Mutating a minibinder against NudI

The target is the nucleoside triphosphatase NudI from Bacillota.

Target sequence: MELKVAAKAVIIKNNRALVITRSREEMDNGEFEGIEIIDLPGGIIEPEERVEVGLQREVMEETGLRVEIIKPVLVSDHFAPNLHIVGILFLCRYADGRVKLGPEHDGYYWVTVDELKKMDSSSWAVHRVELAFKEYRNFMRTFTTT

Starting binder: MLEFDFDPDATPSEKATEAANILKDFADRMGDDPEDFETFRQLIEAAKEKVDEVHEEDARRAAQ

Every structure and outcome here is a computed prediction, and nothing has been measured in a lab.

Round 1. V51L and R61E both change binder helix 2, where V51 rests against target P72 and V73, and R61 against target T142. The pair is predicted to weaken binding sharply. No reliable bound arrangement emerges, so contacts cannot assign blame, and the starting design remains the current lead.

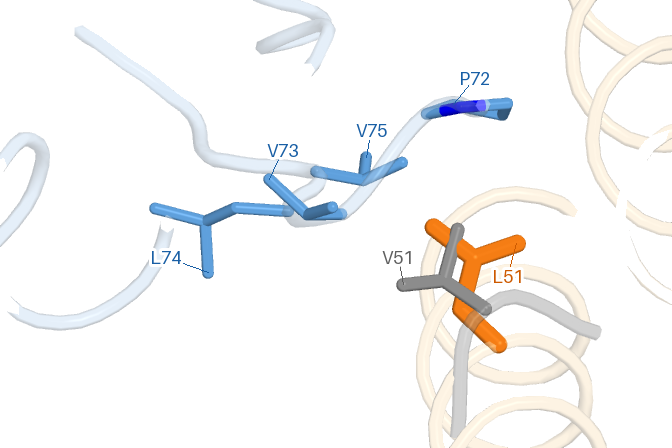
V51L beside target P72, V73, L74 and V75, with the old side chain gray, the new one orange and target residues blue. In every panel, a dashed line is a polar contact in that particular model; the text goes by what most predictions agree on, which may be fewer bonds.

Round 2. A16V and D28V alter helix 1, where A16 grazes target P72 while D28 contacts target P47 and hydrogen-bonds to the E48 backbone. This variant is predicted to bind worse. V16 now sits against P72 and V28 keeps P47, but the E48 bond is gone. Losing it may outweigh the added packing, though neither mutation is tested alone.

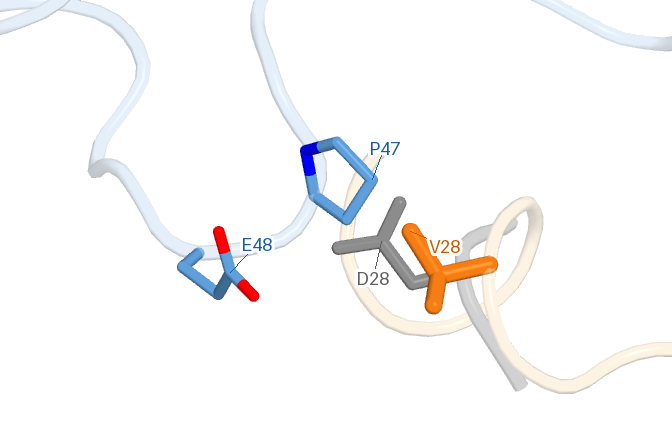
D28V with target P47 and E48.

Round 3. T17H and N21Q come next. Binder T17 lightly touches target E52, P72 and F90, while N21 lies against target R50 and V51, hydrogen-bonding to that valine's backbone and to E52. Predicted binding is much weaker, with no dependable placement. The longer glutamine may misalign those bonds, or histidine may crowd its neighbors.

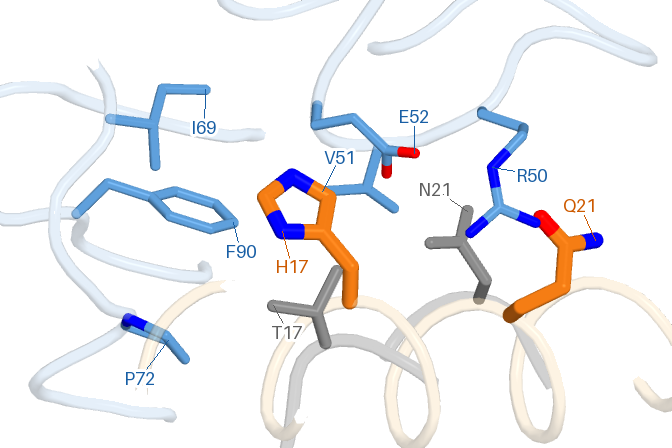
N21Q and T17H overlaid on the earlier pose, near target R50, V51, E52, P72 and F90.

Round 4. V51L alone enlarges the binder valine lying on target P72 and V73. It is predicted to weaken binding. Leucine also reaches target L74, but binder A47 and V54 lose their packing and H55 loses its hydrogen bond to target E135. The extra bulk probably shifts helix 2 in this background.

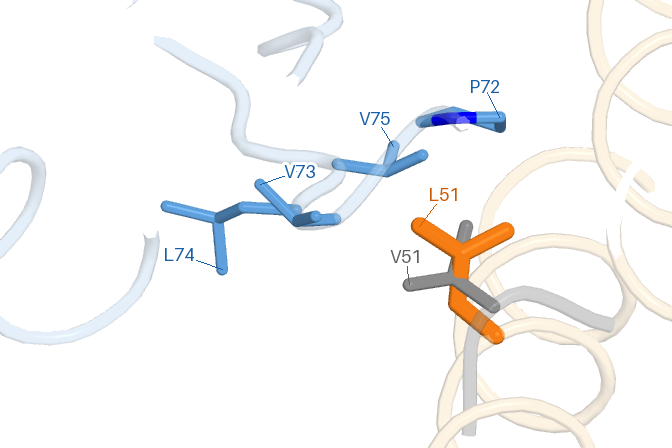
V51L against target P72, V73, L74 and V75.

Round 5. S13L replaces a helix 1 serine that skims target I70, K71 and P72. The design is predicted to bind far worse. Leucine settles on K71 while binder V54 leaves it, and binder R61 comes off target T142. A large side chain here may compete with helix 2 for room.

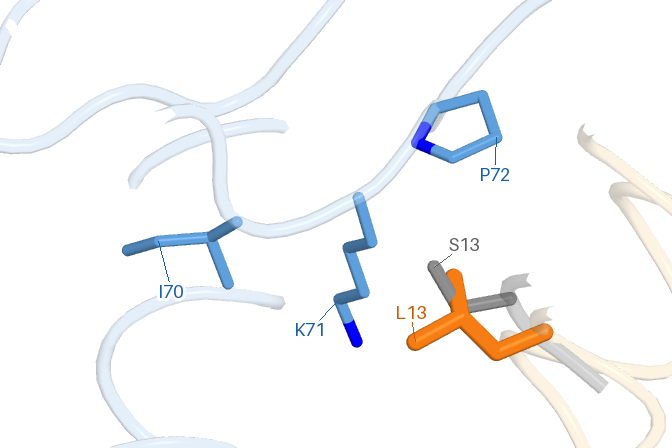
S13L near target I70, K71 and P72.

Round 6. F37R puts a charge in helix 2, where phenylalanine only brushes target L3. Binding is predicted to weaken greatly, and the complex cannot be modelled reliably. So faint a contact does not explain a loss this large.

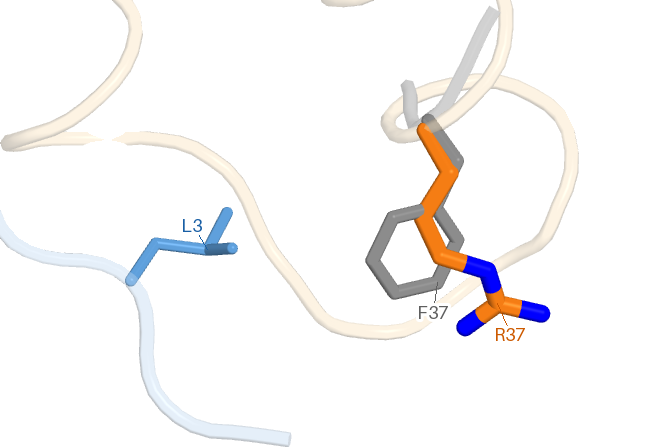
F37R overlaid on the earlier pose, with target L3.

Round 7. R61E alone reverses the charge of the binder residue leaning on target T142. It is predicted to strengthen binding, and this variant becomes the current lead. Glutamate hardly reaches T142, so the benefit may be electrostatic, given target R141 nearby. That leaves unexplained why adding it to V51L fares so poorly in round 1.

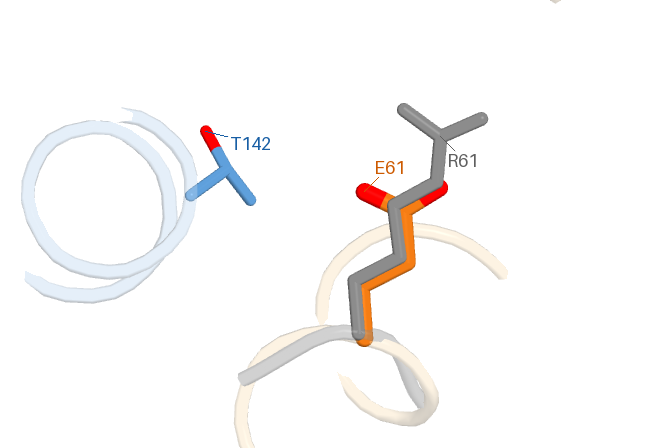
R61E beside target T142.

Round 8. L23N makes a helix 1 contact with target V86 polar, while V54A trims a helix 2 residue just touching target K71 and P72. The result is predicted to bind much worse and has no trustworthy pose. Asparagine likely suits the hydrophobic surface poorly, but V54A may contribute.

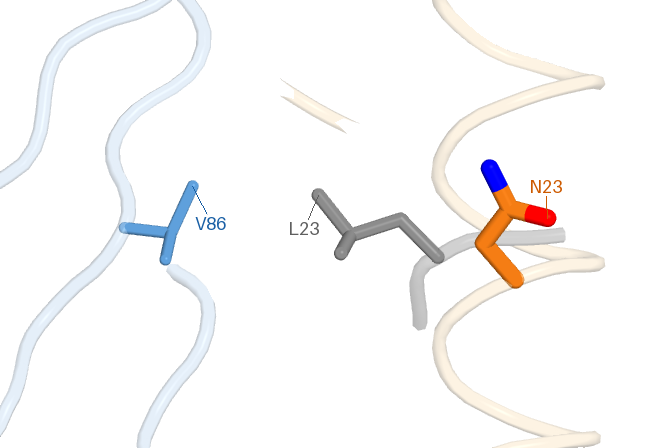
L23N overlaid on the earlier pose, with target V86.

Round 9. A20L enlarges a helix 1 alanine resting on target I88, and F37R changes a residue that now has no consistent target contact. Together they are predicted to strengthen binding, and both join the current lead. L20 spans target P72 and I88, plausibly filling hydrophobic space that alanine leaves open. It is not tested alone, however, and the contacts do not show why R37 is acceptable here but not in round 6.

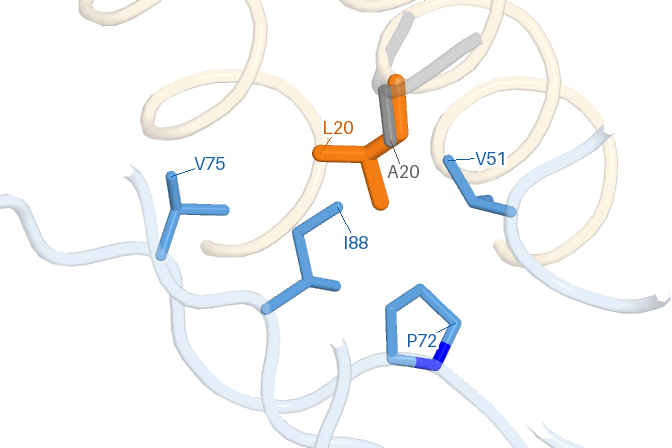
A20L among target V51, P72, V75 and I88.

Round 10. S13P changes the binder serine skirting target I70, K71 and P72, and V51N changes the binder valine on P72 and V73. Weaker binding is predicted. P13 meets K71, while N51 gives up P72 and hydrogen-bonds to the V73 backbone, which loses its bond to binder H55. Trading one bond for another may not repay the lost packing, though proline could also matter.

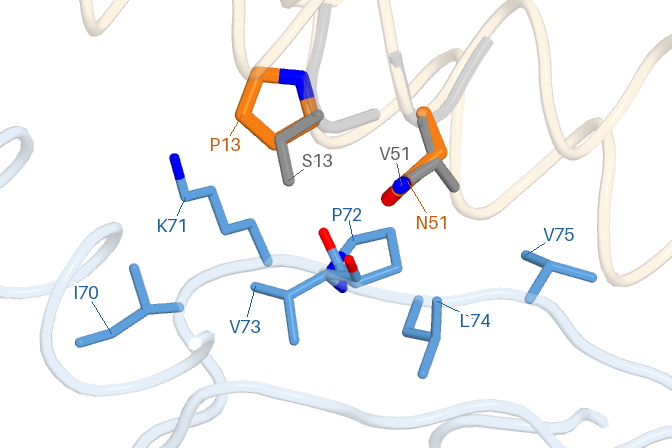
V51N and S13P along target I70 through V75.

Round 11. S13A removes the hydroxyl from that serine at the edge of target I70, K71 and P72. Predicted binding is essentially unchanged, so the current lead keeps serine. Alanine contacts K71 without displacing other contacts, suggesting that small size matters more here than the hydroxyl.

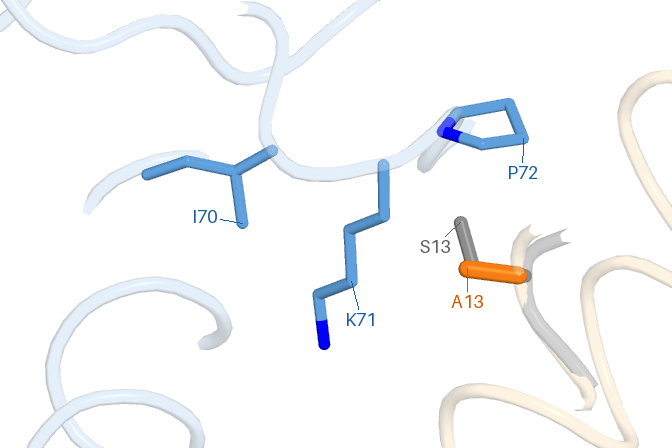
S13A near target I70, K71 and P72.

Round 12. K24W is paired with V51I. Binder K24 lies across target V5, I45 and V51 and hydrogen-bonds to the E46 backbone, while binder V51 covers target P72 and V73. The pair is predicted to weaken binding severely, leaving no credible docking. Tryptophan probably cannot mimic lysine's slim chain and charged tip, although isoleucine may share the blame.

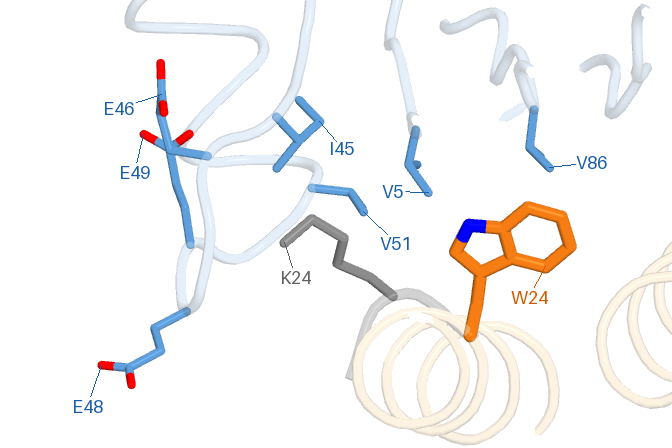
K24W overlaid on the earlier pose, near target V5, I45, E46 and V51.

Round 13. P12L and A19L change two helix 1 residues with no persistent target contact. The variant is predicted to bind better and becomes the current lead. Neither leucine engages the target steadily, but binder A47 regains target V75 as binder V54 leaves target K71. The contacts offer no clear explanation, and a better-formed helix or binder core is only a possibility.

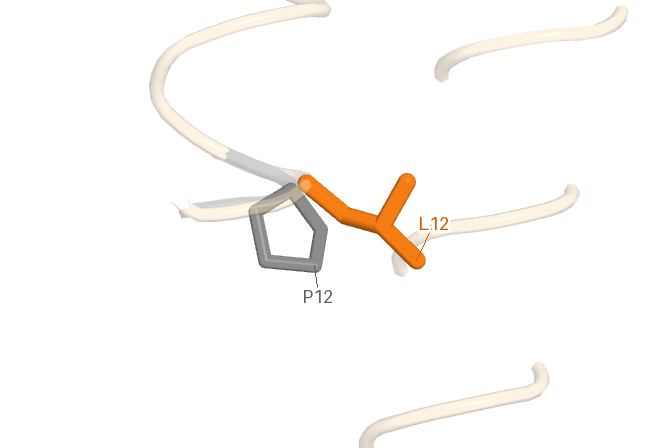
P12L, with no target residue close enough to draw.

Round 14. R37L and H55F both fall in helix 2. R37 has no steady partner on the target, whereas H55 contacts target V73 and E135 and hydrogen-bonds to the V73 backbone. Much worse binding is predicted, with no reliable complex. Phenylalanine cannot make that bond, but its larger ring or the change at 37 could equally be responsible.

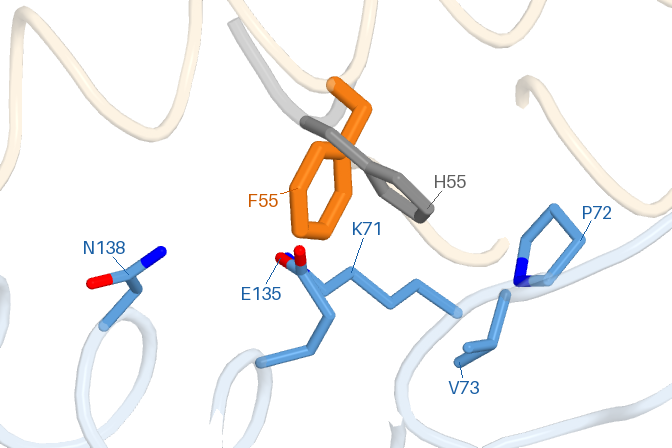
H55F overlaid on the earlier pose, near target K71, P72, V73, E135 and N138.

Round 15. K24R alters the lysine that crosses target V5, I45 and V51 and bonds to the E46 backbone, while V51L again enlarges the binder valine on target P72 and V73. Predicted binding holds about level, and neither is kept. R24 retains the hydrophobic contacts, adds target E48 and bonds to the E49 backbone instead. L51 adds target L74 and V75, but the salt bridge from binder K48 to target D77 disappears, so gains and losses may cancel.

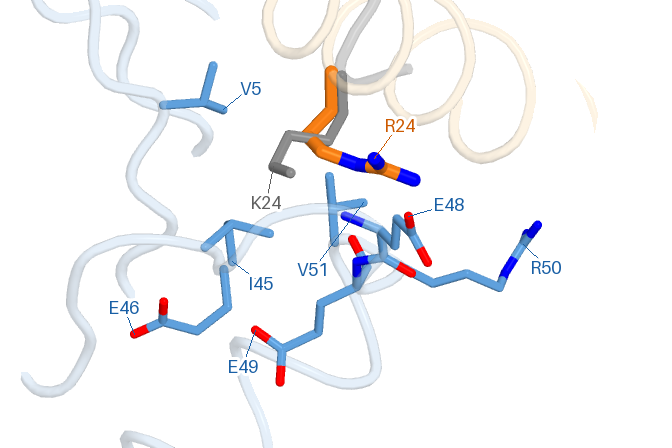
K24R with target V5, I45, E46, E48, E49 and V51.

Round 16. A62W and Q64Y add aromatics at the binder's C-terminal end, where A62 sits against target N138 and R141, and Q64 has no lasting contact. They are predicted to weaken binding. W62 only grazes R141 and Y64 finds no partner, suggesting that tryptophan does not fit where alanine does.

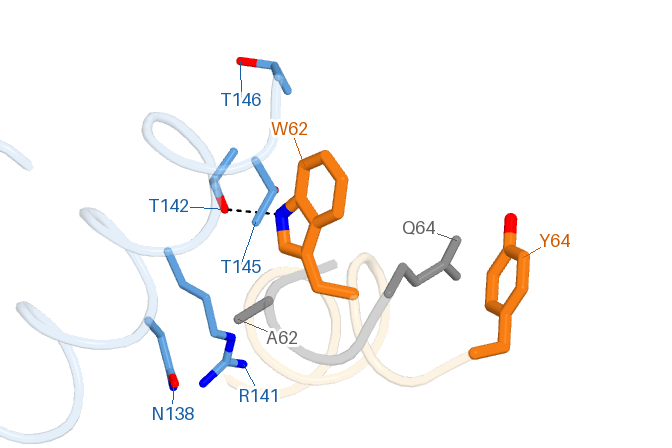
A62W and Q64Y near target N138, R141, T142, T145 and T146.

Round 17. I44V shortens a helix 2 residue touching target D77 and V86. It makes little difference to predicted binding and is not adopted. Valine only skims target V75, D77 and V86, so close packing here seems dispensable.

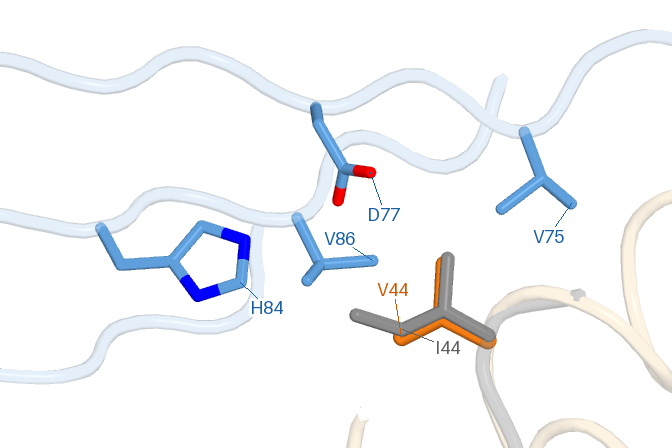
I44V with target V75, D77, H84 and V86.

Round 18. F40H changes the helix 2 ring lying on target L3, H84 and V86. The variant is predicted to bind about as well, and the current lead keeps phenylalanine. Histidine touches all three only lightly, suggesting that this patch tolerates a smaller, more polar ring.

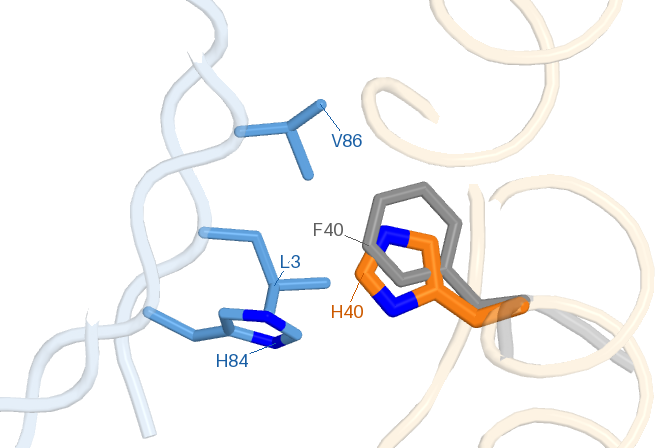
F40H with target L3, H84 and V86.

Round 19. H55L replaces the histidine that contacts target V73 and E135 and bonds to the V73 backbone, while D58E lengthens an aspartate salt-bridged to target K71 but close to negatively charged E135. Predicted binding barely moves, so neither carries forward. L55 contacts K71, V73 and E135 without the hydrogen bond, and E58 keeps the bridge while reaching target N138 and F139. The new packing may compensate, which argues against the lost bond alone explaining round 14.

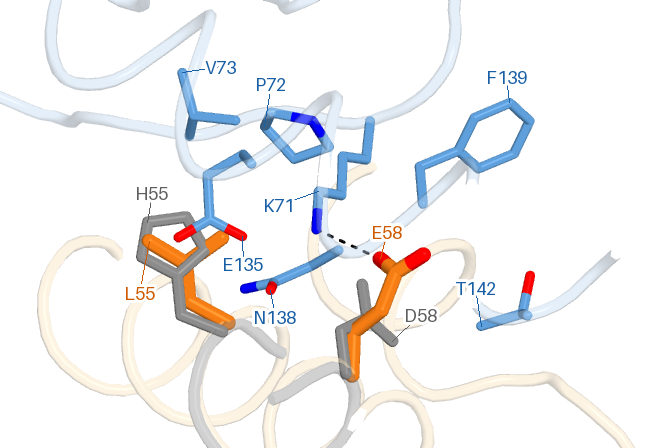
H55L and D58E near target K71, V73, E135, N138 and F139.

The best design overall comes from round 13. It carries P12L, A19L, A20L, F37R and R61E, and is predicted to bind far better than the start, with a confidently modelled interface.

Final sequence: MLEFDFDPDATLSEKATELLNILKDFADRMGDDPEDRETFRQLIEAAKEKVDEVHEEDAREAAQ

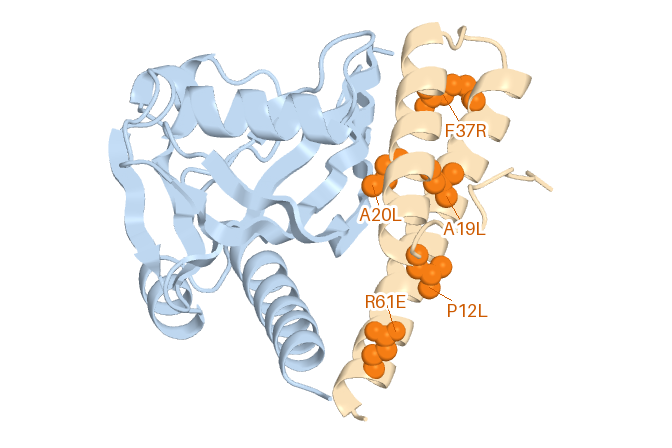
The final complex, with the target pale blue, the binder pale orange and side chains that differ from the start as orange spheres.

On helix 1, the predictions favor hydrophobic packing beside well-placed polar groups. That means leucine at binder position 20 against target P72 and I88, and probably a hydrophobic residue at 23. Binder N21, K24 and D28 hydrogen-bond to the target backbone at V51, E46 and E48 respectively, and binder E18 pairs with target R50. Position 24 appears to suit a long, positively charged side chain.

On helix 2, they favor a compact hydrophobic residue at 51 against target P72 and V73, and histidine at 55, or leucine when accompanied by E58. Binder K48 and D58 supply salt bridges to target D77 and K71. Glutamate is preferred over arginine at 61, and a small residue seems to suit 62, while 40 and 44 each tolerate a smaller side chain. Away from the interface, leucines at 12 and 19 in helix 1 are favored as a pair.

The predictions argue against bulk at binder position 13. Less certainly, because the evidence comes from paired mutations, they also disfavor large aromatics at 24, 55 and 62, asparagine at 23 or 51, and disturbing the hydrogen bonds from 21 and 28. V51L and F37R fare differently depending on what accompanies them, so each needs judging in its full sequence.